The starting design is an antibody Fv that sits against strands and nearby loops of its target, a gamma-butyrobetaine hydroxylase-like N-terminal domain-containing protein from Pseudomonadota, mainly through its heavy-chain loops.

Target: MIPENIILSENKKELTLEYGATKSVMSAEFLRVNSPSAEVKGHSPAQKKTVSGKRAVSINSIELVGNYAIKLIFDDGHATGIYTWQYLKELFNGKDKIWKEYITELRKKGLNRD

Starting design: VH: QVQLVQSGAEVKKPGSSVKVSCKASGYTFSIFYISWVRQAPGQGLEWMGRINPRRGTANYAQKFQGRVTITADKSTSTAYMELSSLRSEDTAVYYCARELKGSPSGITLGYWGQGTTVTVSS VL: QSVLTQPPSASGTPGQRVTISCSGSSSNIGSKGVNWYQQLPGTAPKLLIYDNSNRLRGVPDRFSGSKSGTSASLAISGLQSEDEADYYCAAWDSSTGTGVFGGGIKLTVL

Computed backbone of the complex, before any changes:
Amino acid sequence: MIPENIILSENKKELTLEYGATKSVMSAEFLRVNSPSAEVKGHSPAQKKTVSGKRAVSINSIELVGNYAIKLIFDDGHATGIYTWQYLKELFNGKDKIWKEYITELRKKGLNRD
Amino acid sequence: QVQLVQSGAEVKKPGSSVKVSCKASGYTFSIFYISWVRQAPGQGLEWMGRINPRRGTANYAQKFQGRVTITADKSTSTAYMELSSLRSEDTAVYYCARELKGSPSGITLGYWGQGTTVTVSS
Amino acid sequence: QSVLTQPPSASGTPGQRVTISCSGSSSNIGSKGVNWYQQLPGTAPKLLIYDNSNRLRGVPDRFSGSKSGTSASLAISGLQSEDEADYYCAAWDSSTGTGVFGGGIKLTVL
């Protein structure tokens, strides 16, 4: 569950988590728009926000939070998301489905990634 | 491919200081603690201290408190250990090592440098 | 004078099972996970077992670790000549806020 290695790409737009032989790669955009912060998730499912305009976002820095999470600090100033190891695993396992749903939601609301 | 590459061997006189470097690659340097461990000839392993490279904060074994300084340079992905007021008893191989996982403990050291021999002789 | 106590040496013959012990206190082994290191002559230590019993990737399953109270053990079954090395236990010590190593045990394969 806890990754053995954490690698931010040189351009800071991809995060790789390594679990032995298994790798999970997620874009900074994907992580940003799925941030577990109250700004994105709200305080109930009905308050969840569709975050748009994040195609170019990068991760400035990463901080370990105790033994259970990382905090991602994005170049757009967003730094309130605490990503538990479990949540990161859930995001990667559902990556394709979550991304497709996100793109559909953008289109429905007349929003885009730019 | 996590790698820790240390600076070369040093010969020092008693009373001087030594600074050993540990250049890290293959991961995001600022996330993982680096520990320093030494081993005198024919002796066991001795934990000296560790650093959080993101915050630049270190803690040390009591035996070395006041003589050791551990630092990190995020821009070069390099950790340093400086030991002052050297004595003959400080003759040892000095290792840097990284935590195995993103759960800091200070003593679960999954990746090791090659070691740096420091000889203190008069 | 090590915080964790290990016998200075042990020996065995190929195919034999050997057990290497480590004794500590409530502030380290009694409350924290025990790690085991192998050191071949002229090389850096190598982590074998962490958190009492977890083998690193690539470590043969003939290496096993366990803990009871303030003591820990590393068992090596099917002993092989390449197992000849120094073995160290290690743990975090909560009373000092530091890592501690055992004094090491030289395993000779006859």
């Amino acid at each position: 569950m806890i990754p053995e290695n954490i690698i931010l790409s040189e351009n800071k737009k991809e995060l790789t988590l390594e679990y032995g032989a298994t790798k999970s790669v997620m874009s900074a955009e994907f992580l940003r728009v799925n941030s577990p912060s109250a700004e994105v998730k709200g305080h109930s499912p009905a308050q969840k926000k569709t975050v748009s305009g994040k195609r170019a976002v990068s991760i400035n820095s990463i901080e370990l939070v105790g033994n259970y999470a990382i905090k991602l600090i994005f170049d757009d100033g967003h730094a309130t998301g605490i990503y538990t190891w479990q949540y990161l695993k859930e995001l990667f396992n559902g990556k394709d489905k979550i991304w497709k749903e996100y793109i559909t939601e953008l289109r429905k609301k007349g929003l885009n990634r730019d | 491919q996590v790698q820790l590459v240390q600076s070369g061997a040093e010969v020092k006189k008693p009373g001087s200081s030594v600074k050993v470097s540990c250049k890290a690659s293959g991961y995001t340097f600022s996330i993982f603690y680096i520990s320093w461990v030494r081993q005198a000839p024919g002796q066991g392993l001795e934990w000296m201290g560790r650093i959080n490279p993101r915050r630049g904060t270190a803690n040390y074994a009591q035996k070395f408190q006041g003589r050791v300084t551990i630092t990190a340079d995020k821009s070069t992905s390099t950790a340093y250990m400086e030991l002052s007021s050297l004595r003959s008893e400080d003759t040892a191989v000095y290792y840097c090592a990284r935590e195995l996982k993103g759960s800091p403990s200070g003593i679960t050291l999954g990746y090791w440098g090659q070691g740096t021999t420091v000889t203190v002789s008069s | 004078q090590s915080v964790l106590t290990q016998p200075p040496s042990a020996s065995g013959t190929p195919g034999q099972r050997v057990t290497i012990s480590c004794s500590g206190s409530s502030s380290n082994i009694g409350s924290k996970g025990v790690n085991w290191y192998q050191q071949l002559p002229g090389t850096a230590p190598k982590l074998l077992i962490y958190d009492n019993s977890n083998r690193l990737r690539g470590v043969p399953d003939r290496f096993s670790g366990s803990k009871s109270g303030t003591s820990a053990s590393l068992a090596i079954s099917g002993l092989q000549s390449e197992d000849e090395a120094d073995y160290y236990c290690a743990a975090w010590d909560s009373s000092t806020g530091t890592g501690v190593f055992g004094g090491g045990i030289k395993l000779t394969v006859l």

Numbering is sequential along each chain. Heavy-chain Thr28, Ile31, Phe32 and Arg98 gather around target Asn5 and Ile6, while heavy-chain Arg54 and Arg55 form salt bridges with target Glu63. All structures and effects here are a model's predictions, plausible but untested by experiment. Each mutant is made from, and compared with, the best design so far, called the parent sequence.

What happens with leucine in place of heavy-chain Ile31, lysine in place of Arg98 and leucine in place of Gly102? Ile31 rests on target Ile6, Ile62 and Leu64; Arg98 hydrogen-bonds to target Glu4 and Asn5, and Gly102 to target Pro3. Predicted binding is weaker. No reliable pose emerges, and the three effects cannot be separated.

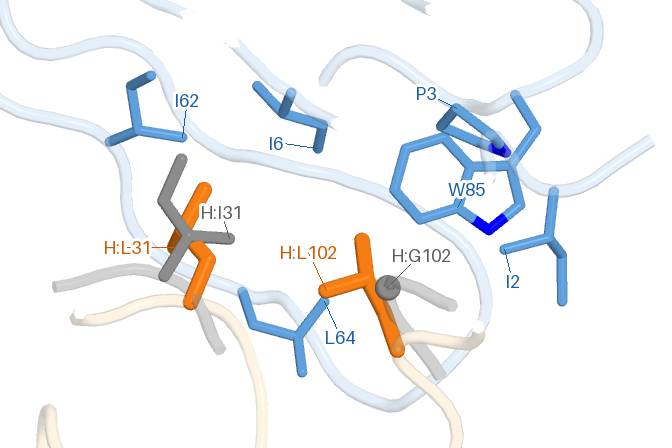
Leucines in place of heavy-chain Ile31 and Gly102 near target Pro3, Ile6 and Leu64, with old side chains gray, new ones orange and the target blue. These views use one predicted model apiece and draw its polar contacts as dashes; the text follows the consensus of the predictions, so the two can differ.

What about valine in place of heavy-chain Phe32, which lies against target Asn5 and Ile6? The predicted loss is large. The binding geometry is uncertain, but valine may be too short to cover the same surface.

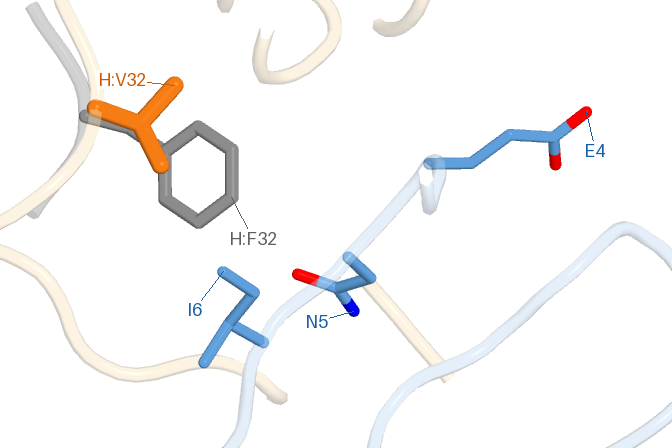
Valine in place of heavy-chain Phe32, with target Glu4, Asn5 and Ile6.

How does proline fare in place of that same Phe32? It is predicted to be strongly deleterious, with no dependable pose. Both replacements remove the aromatic ring, suggesting that its broad face matters.

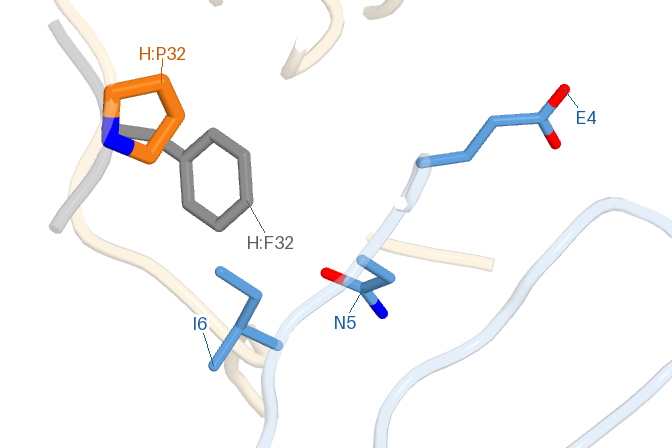
Proline in place of heavy-chain Phe32, overlaid on the parent pose beside target Asn5 and Ile6.

What follows from arginine in place of heavy-chain Tyr33, isoleucine in place of Lys101 and asparagine in place of Pro104? Tyr33 has no steady contact, Lys101 leans on target Ile2 and Glu4, and Pro104 grazes target Leu64, Gly66 and Asn67. Predicted affinity is much higher, and this mutant becomes the parent sequence.

Ile101 nestles against target Ile2 through Ile6 and Trp85. Arg33 finds no lasting partner, Asn104 only brushes target Asn67, and heavy-chain Phe32 loses its packing against target Asn5. A branched hydrocarbon plausibly suits this partly nonpolar patch better than charged lysine, though no change is isolated here.

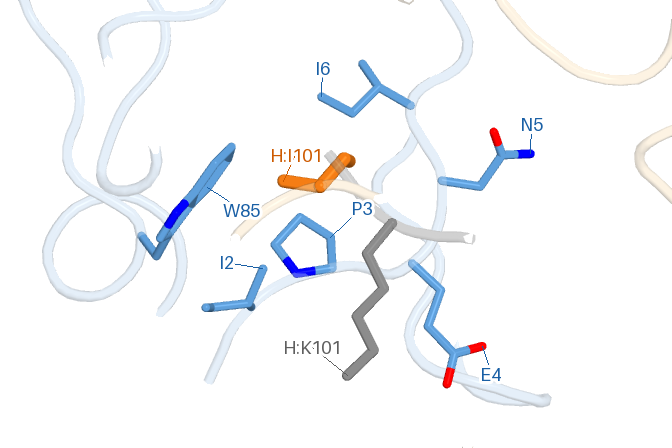
Isoleucine in place of heavy-chain Lys101, with target Ile2, Ile6 and Trp85.

What does proline do in place of heavy-chain Thr28, which hydrogen-bonds to the backbone of target Ile6 and Leu8? Predicted binding is much weaker. The antibody adopts a different pose, with Pro28 against target Asn67. Proline has neither a backbone NH nor a hydroxyl, which probably undoes the pairing with the target strand.

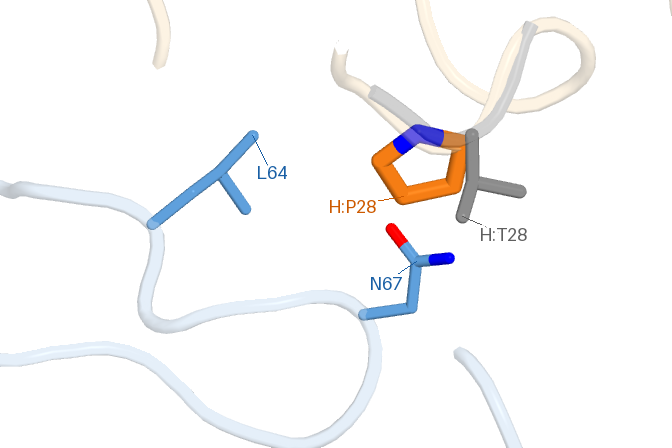
Proline in place of heavy-chain Thr28 near target Leu64 and Asn67, with the parent overlaid on the new pose.

What comes of glutamine in place of heavy-chain Tyr27, serine in place of heavy-chain Asn104 and glycine in place of light-chain Arg57? Tyr27 skims target Asn5 through Ile7, and Asn104 target Asn67; Arg57 forms a salt bridge with target Glu4 and rests on Gly20. The result is a large predicted loss. The mutant cannot be placed reliably, so the missing salt bridge is only one possible cause.

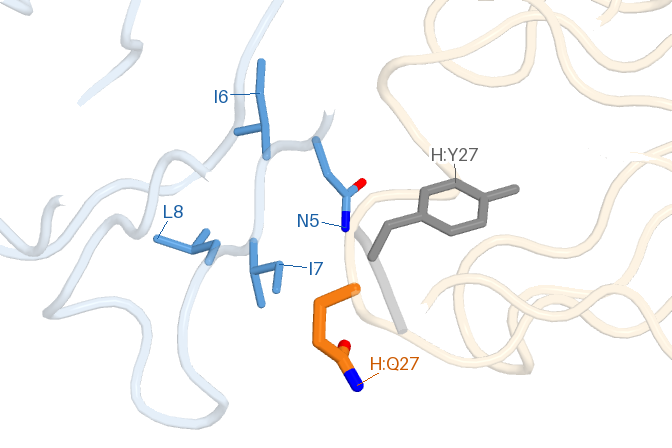
Glutamine in place of heavy-chain Tyr27, overlaid on the parent pose beside target Asn5 through Leu8.

How about serine in place of heavy-chain Gly102, which now only grazes target Ile2 and Asn67? The change is predicted to be beneficial and joins the parent sequence. Serine itself merely brushes Asn67, but heavy-chain Ile101 trades target Pro3, Asn5 and Ile6 for Leu64 and Asn67. The gain may be indirect, with a less flexible backbone repositioning the neighbouring side chain.

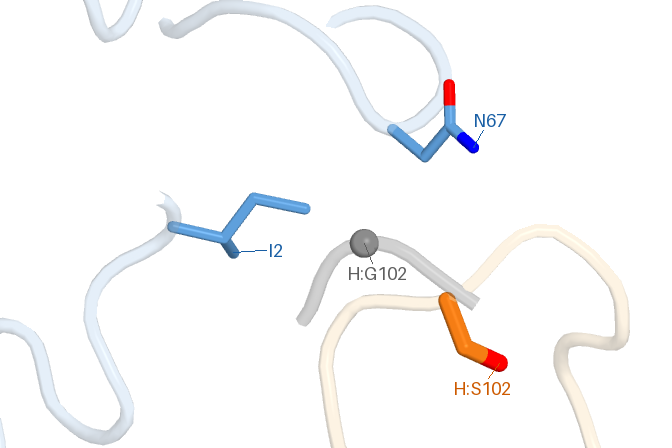
Serine in place of heavy-chain Gly102, with target Ile2 and Asn67.

What is the effect of asparagine in place of heavy-chain Ile101, which contacts target Ile2, Leu64, Asn67 and Trp85? Predicted affinity is lower. Asparagine scarcely reaches Ile2 and Asn67, although heavy-chain Phe32 gains packing against target Leu64 and light-chain Arg57 against target Glu4. Since asparagine is close to isoleucine in size, nonpolar character seems important here.

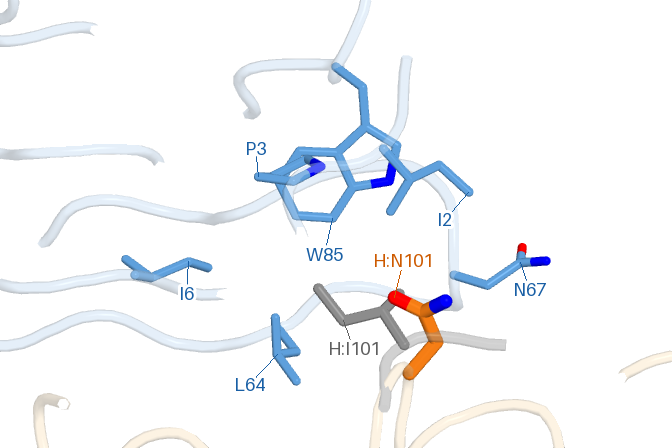
Asparagine in place of heavy-chain Ile101, with target Ile2, Leu64, Asn67 and Trp85.

What if the mutant has leucine in place of heavy-chain Tyr27, phenylalanine in place of Ile101 and leucine in place of Ser102? Ile101 occupies the patch by target Trp85, while the other two touch the target only lightly. The combination is predicted to be strongly deleterious. No trustworthy pose results; two enlarged neighbours might crowd the loop, but that is conjecture.

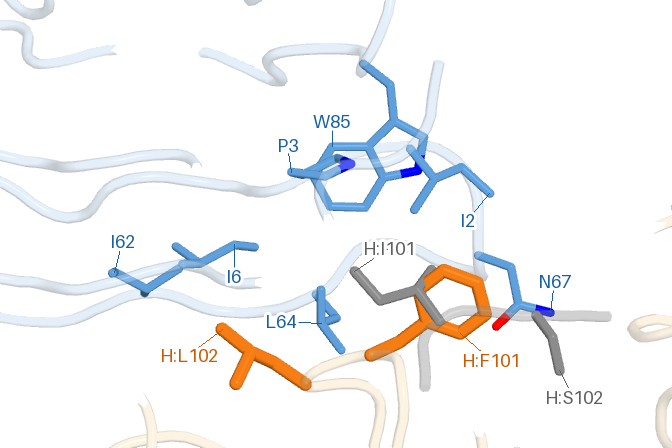
Phenylalanine and leucine in place of heavy-chain Ile101 and Ser102, with target Ile2, Leu64 and Trp85.

What of arginine in place of light-chain Lys32, which has no steady target contact? Predicted binding is weaker. Arginine makes none either, so the contacts do not explain the result.

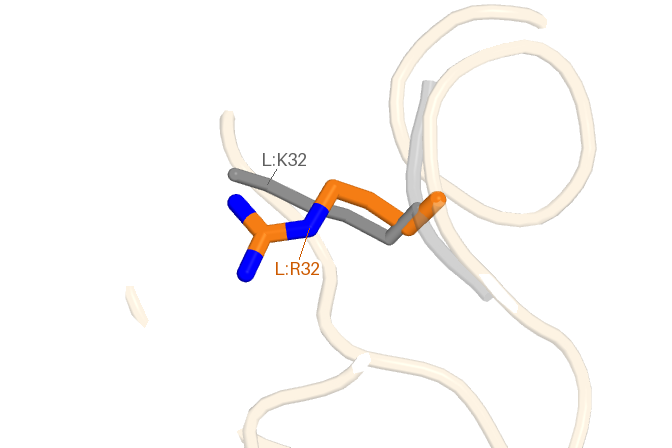
Arginine in place of light-chain Lys32, with no target residue close enough to draw.

How does the design respond to phenylalanine in place of heavy-chain Ile31, threonine in place of heavy-chain Ser102 and leucine in place of light-chain Arg57? These residues respectively meet target Ile6, Ile62 and Leu64, brush Asn67, and engage Glu4 and Gly20. Predicted affinity is much lower. The pose is unresolved, though crowding at position 31 or the lost positive charge could contribute.

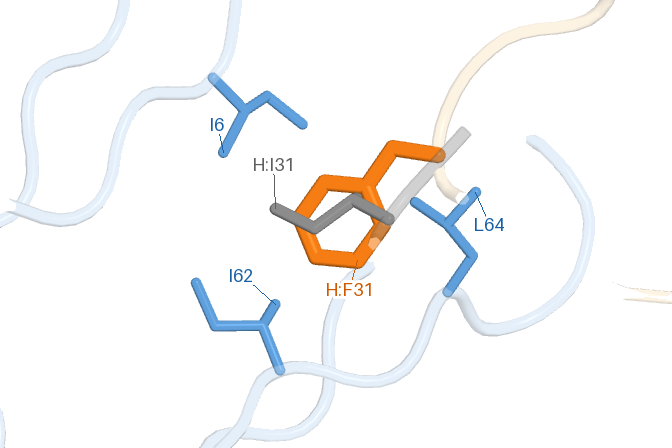
Phenylalanine in place of heavy-chain Ile31, with target Ile6, Ile62 and Leu64.

And tyrosine in place of heavy-chain Ser102, which just reaches target Asn67? This brings a predicted loss. The ring lies against target Ile2 and Glu4, while heavy-chain Ile101 shifts from target Leu64 and Asn67 back to Pro3 and Ile6. The added contact apparently does not repay that displacement.

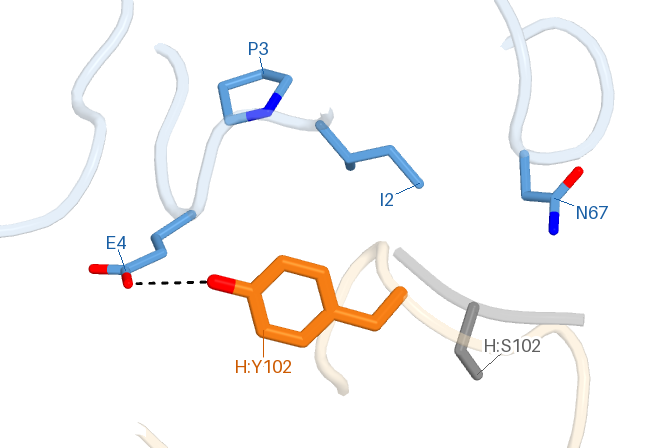
Tyrosine in place of heavy-chain Ser102, with target Ile2, Glu4 and Asn67.

What results from aspartate in place of heavy-chain Thr28, glycine in place of Arg55 and phenylalanine in place of Tyr111? Thr28 hydrogen-bonds to target Ile6 and Leu8, Arg55 pairs with target Glu63, and Tyr111 skims target Glu4 and Asn5. Predicted binding is much weaker. Asp28 keeps the backbone bond to Ile6 and Phe111 still grazes Glu4, but the Leu8 bond and Arg55's salt bridge disappear. Either loss could matter.

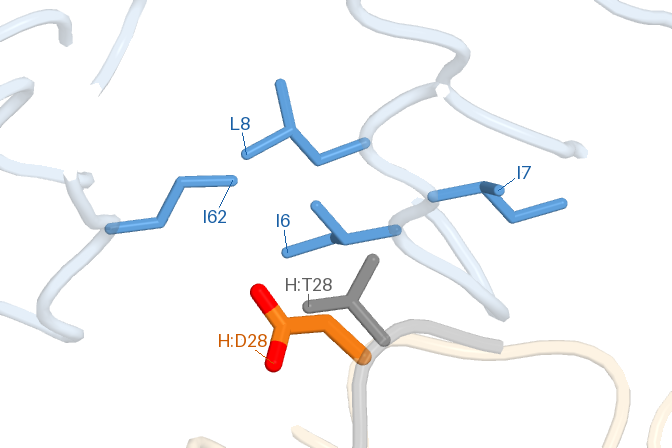
Aspartate in place of heavy-chain Thr28, with target Ile6 and Leu8.

What happens with valine in place of heavy-chain Tyr111, at the fringe of target Glu4 and Asn5? The change is predicted to be deleterious. Valine makes no lasting contact, and heavy-chain Ile101 exchanges target Asn67 for Ile6, hinting that tyrosine helps position the loop.

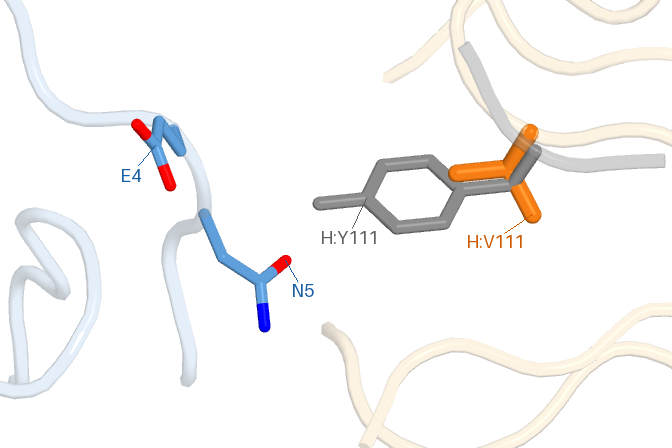
Valine in place of heavy-chain Tyr111, with target Glu4 and Asn5.

The best design carries heavy-chain Arg33, Ile101, Ser102 and Asn104. Its predicted affinity is much higher than the starting design's, and its interface is modelled with moderate confidence.

Final design: VH: QVQLVQSGAEVKKPGSSVKVSCKASGYTFSIFRISWVRQAPGQGLEWMGRINPRRGTANYAQKFQGRVTITADKSTSTAYMELSSLRSEDTAVYYCARELISSNSGITLGYWGQGTTVTVSS VL: QSVLTQPPSASGTPGQRVTISCSGSSSNIGSKGVNWYQQLPGTAPKLLIYDNSNRLRGVPDRFSGSKSGTSASLAISGLQSEDEADYYCAAWDSSTGTGVFGGGIKLTVL

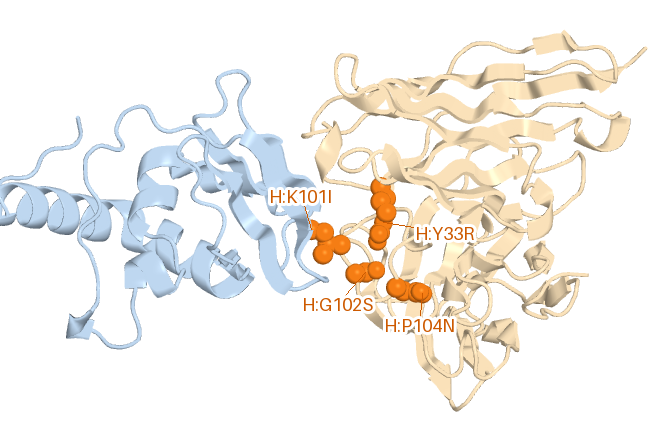
The final complex, with the target pale blue, the binder pale orange and changed side chains as orange spheres.

For this target, the predictions favor heavy-chain Thr28 to hydrogen-bond along the strand at target Ile6 and Leu8, and an aromatic ring at heavy-chain position 32 over target Asn5 and Ile6. They also favor nonpolar isoleucine at heavy-chain position 101 against target Ile2, Leu64 and Trp85, with a small serine beside it and Tyr111 retained.

Heavy-chain Ile31 supplies nonpolar packing and Arg98 hydrogen bonds, while heavy-chain Arg55 and light-chain Arg57 pair with target Glu63 and Glu4. These four seem worth keeping, though they are altered only in combinations. In the heavy chain, the predictions disfavor proline at 28, valine or proline at 32, polar asparagine at 101 and bulk at 102.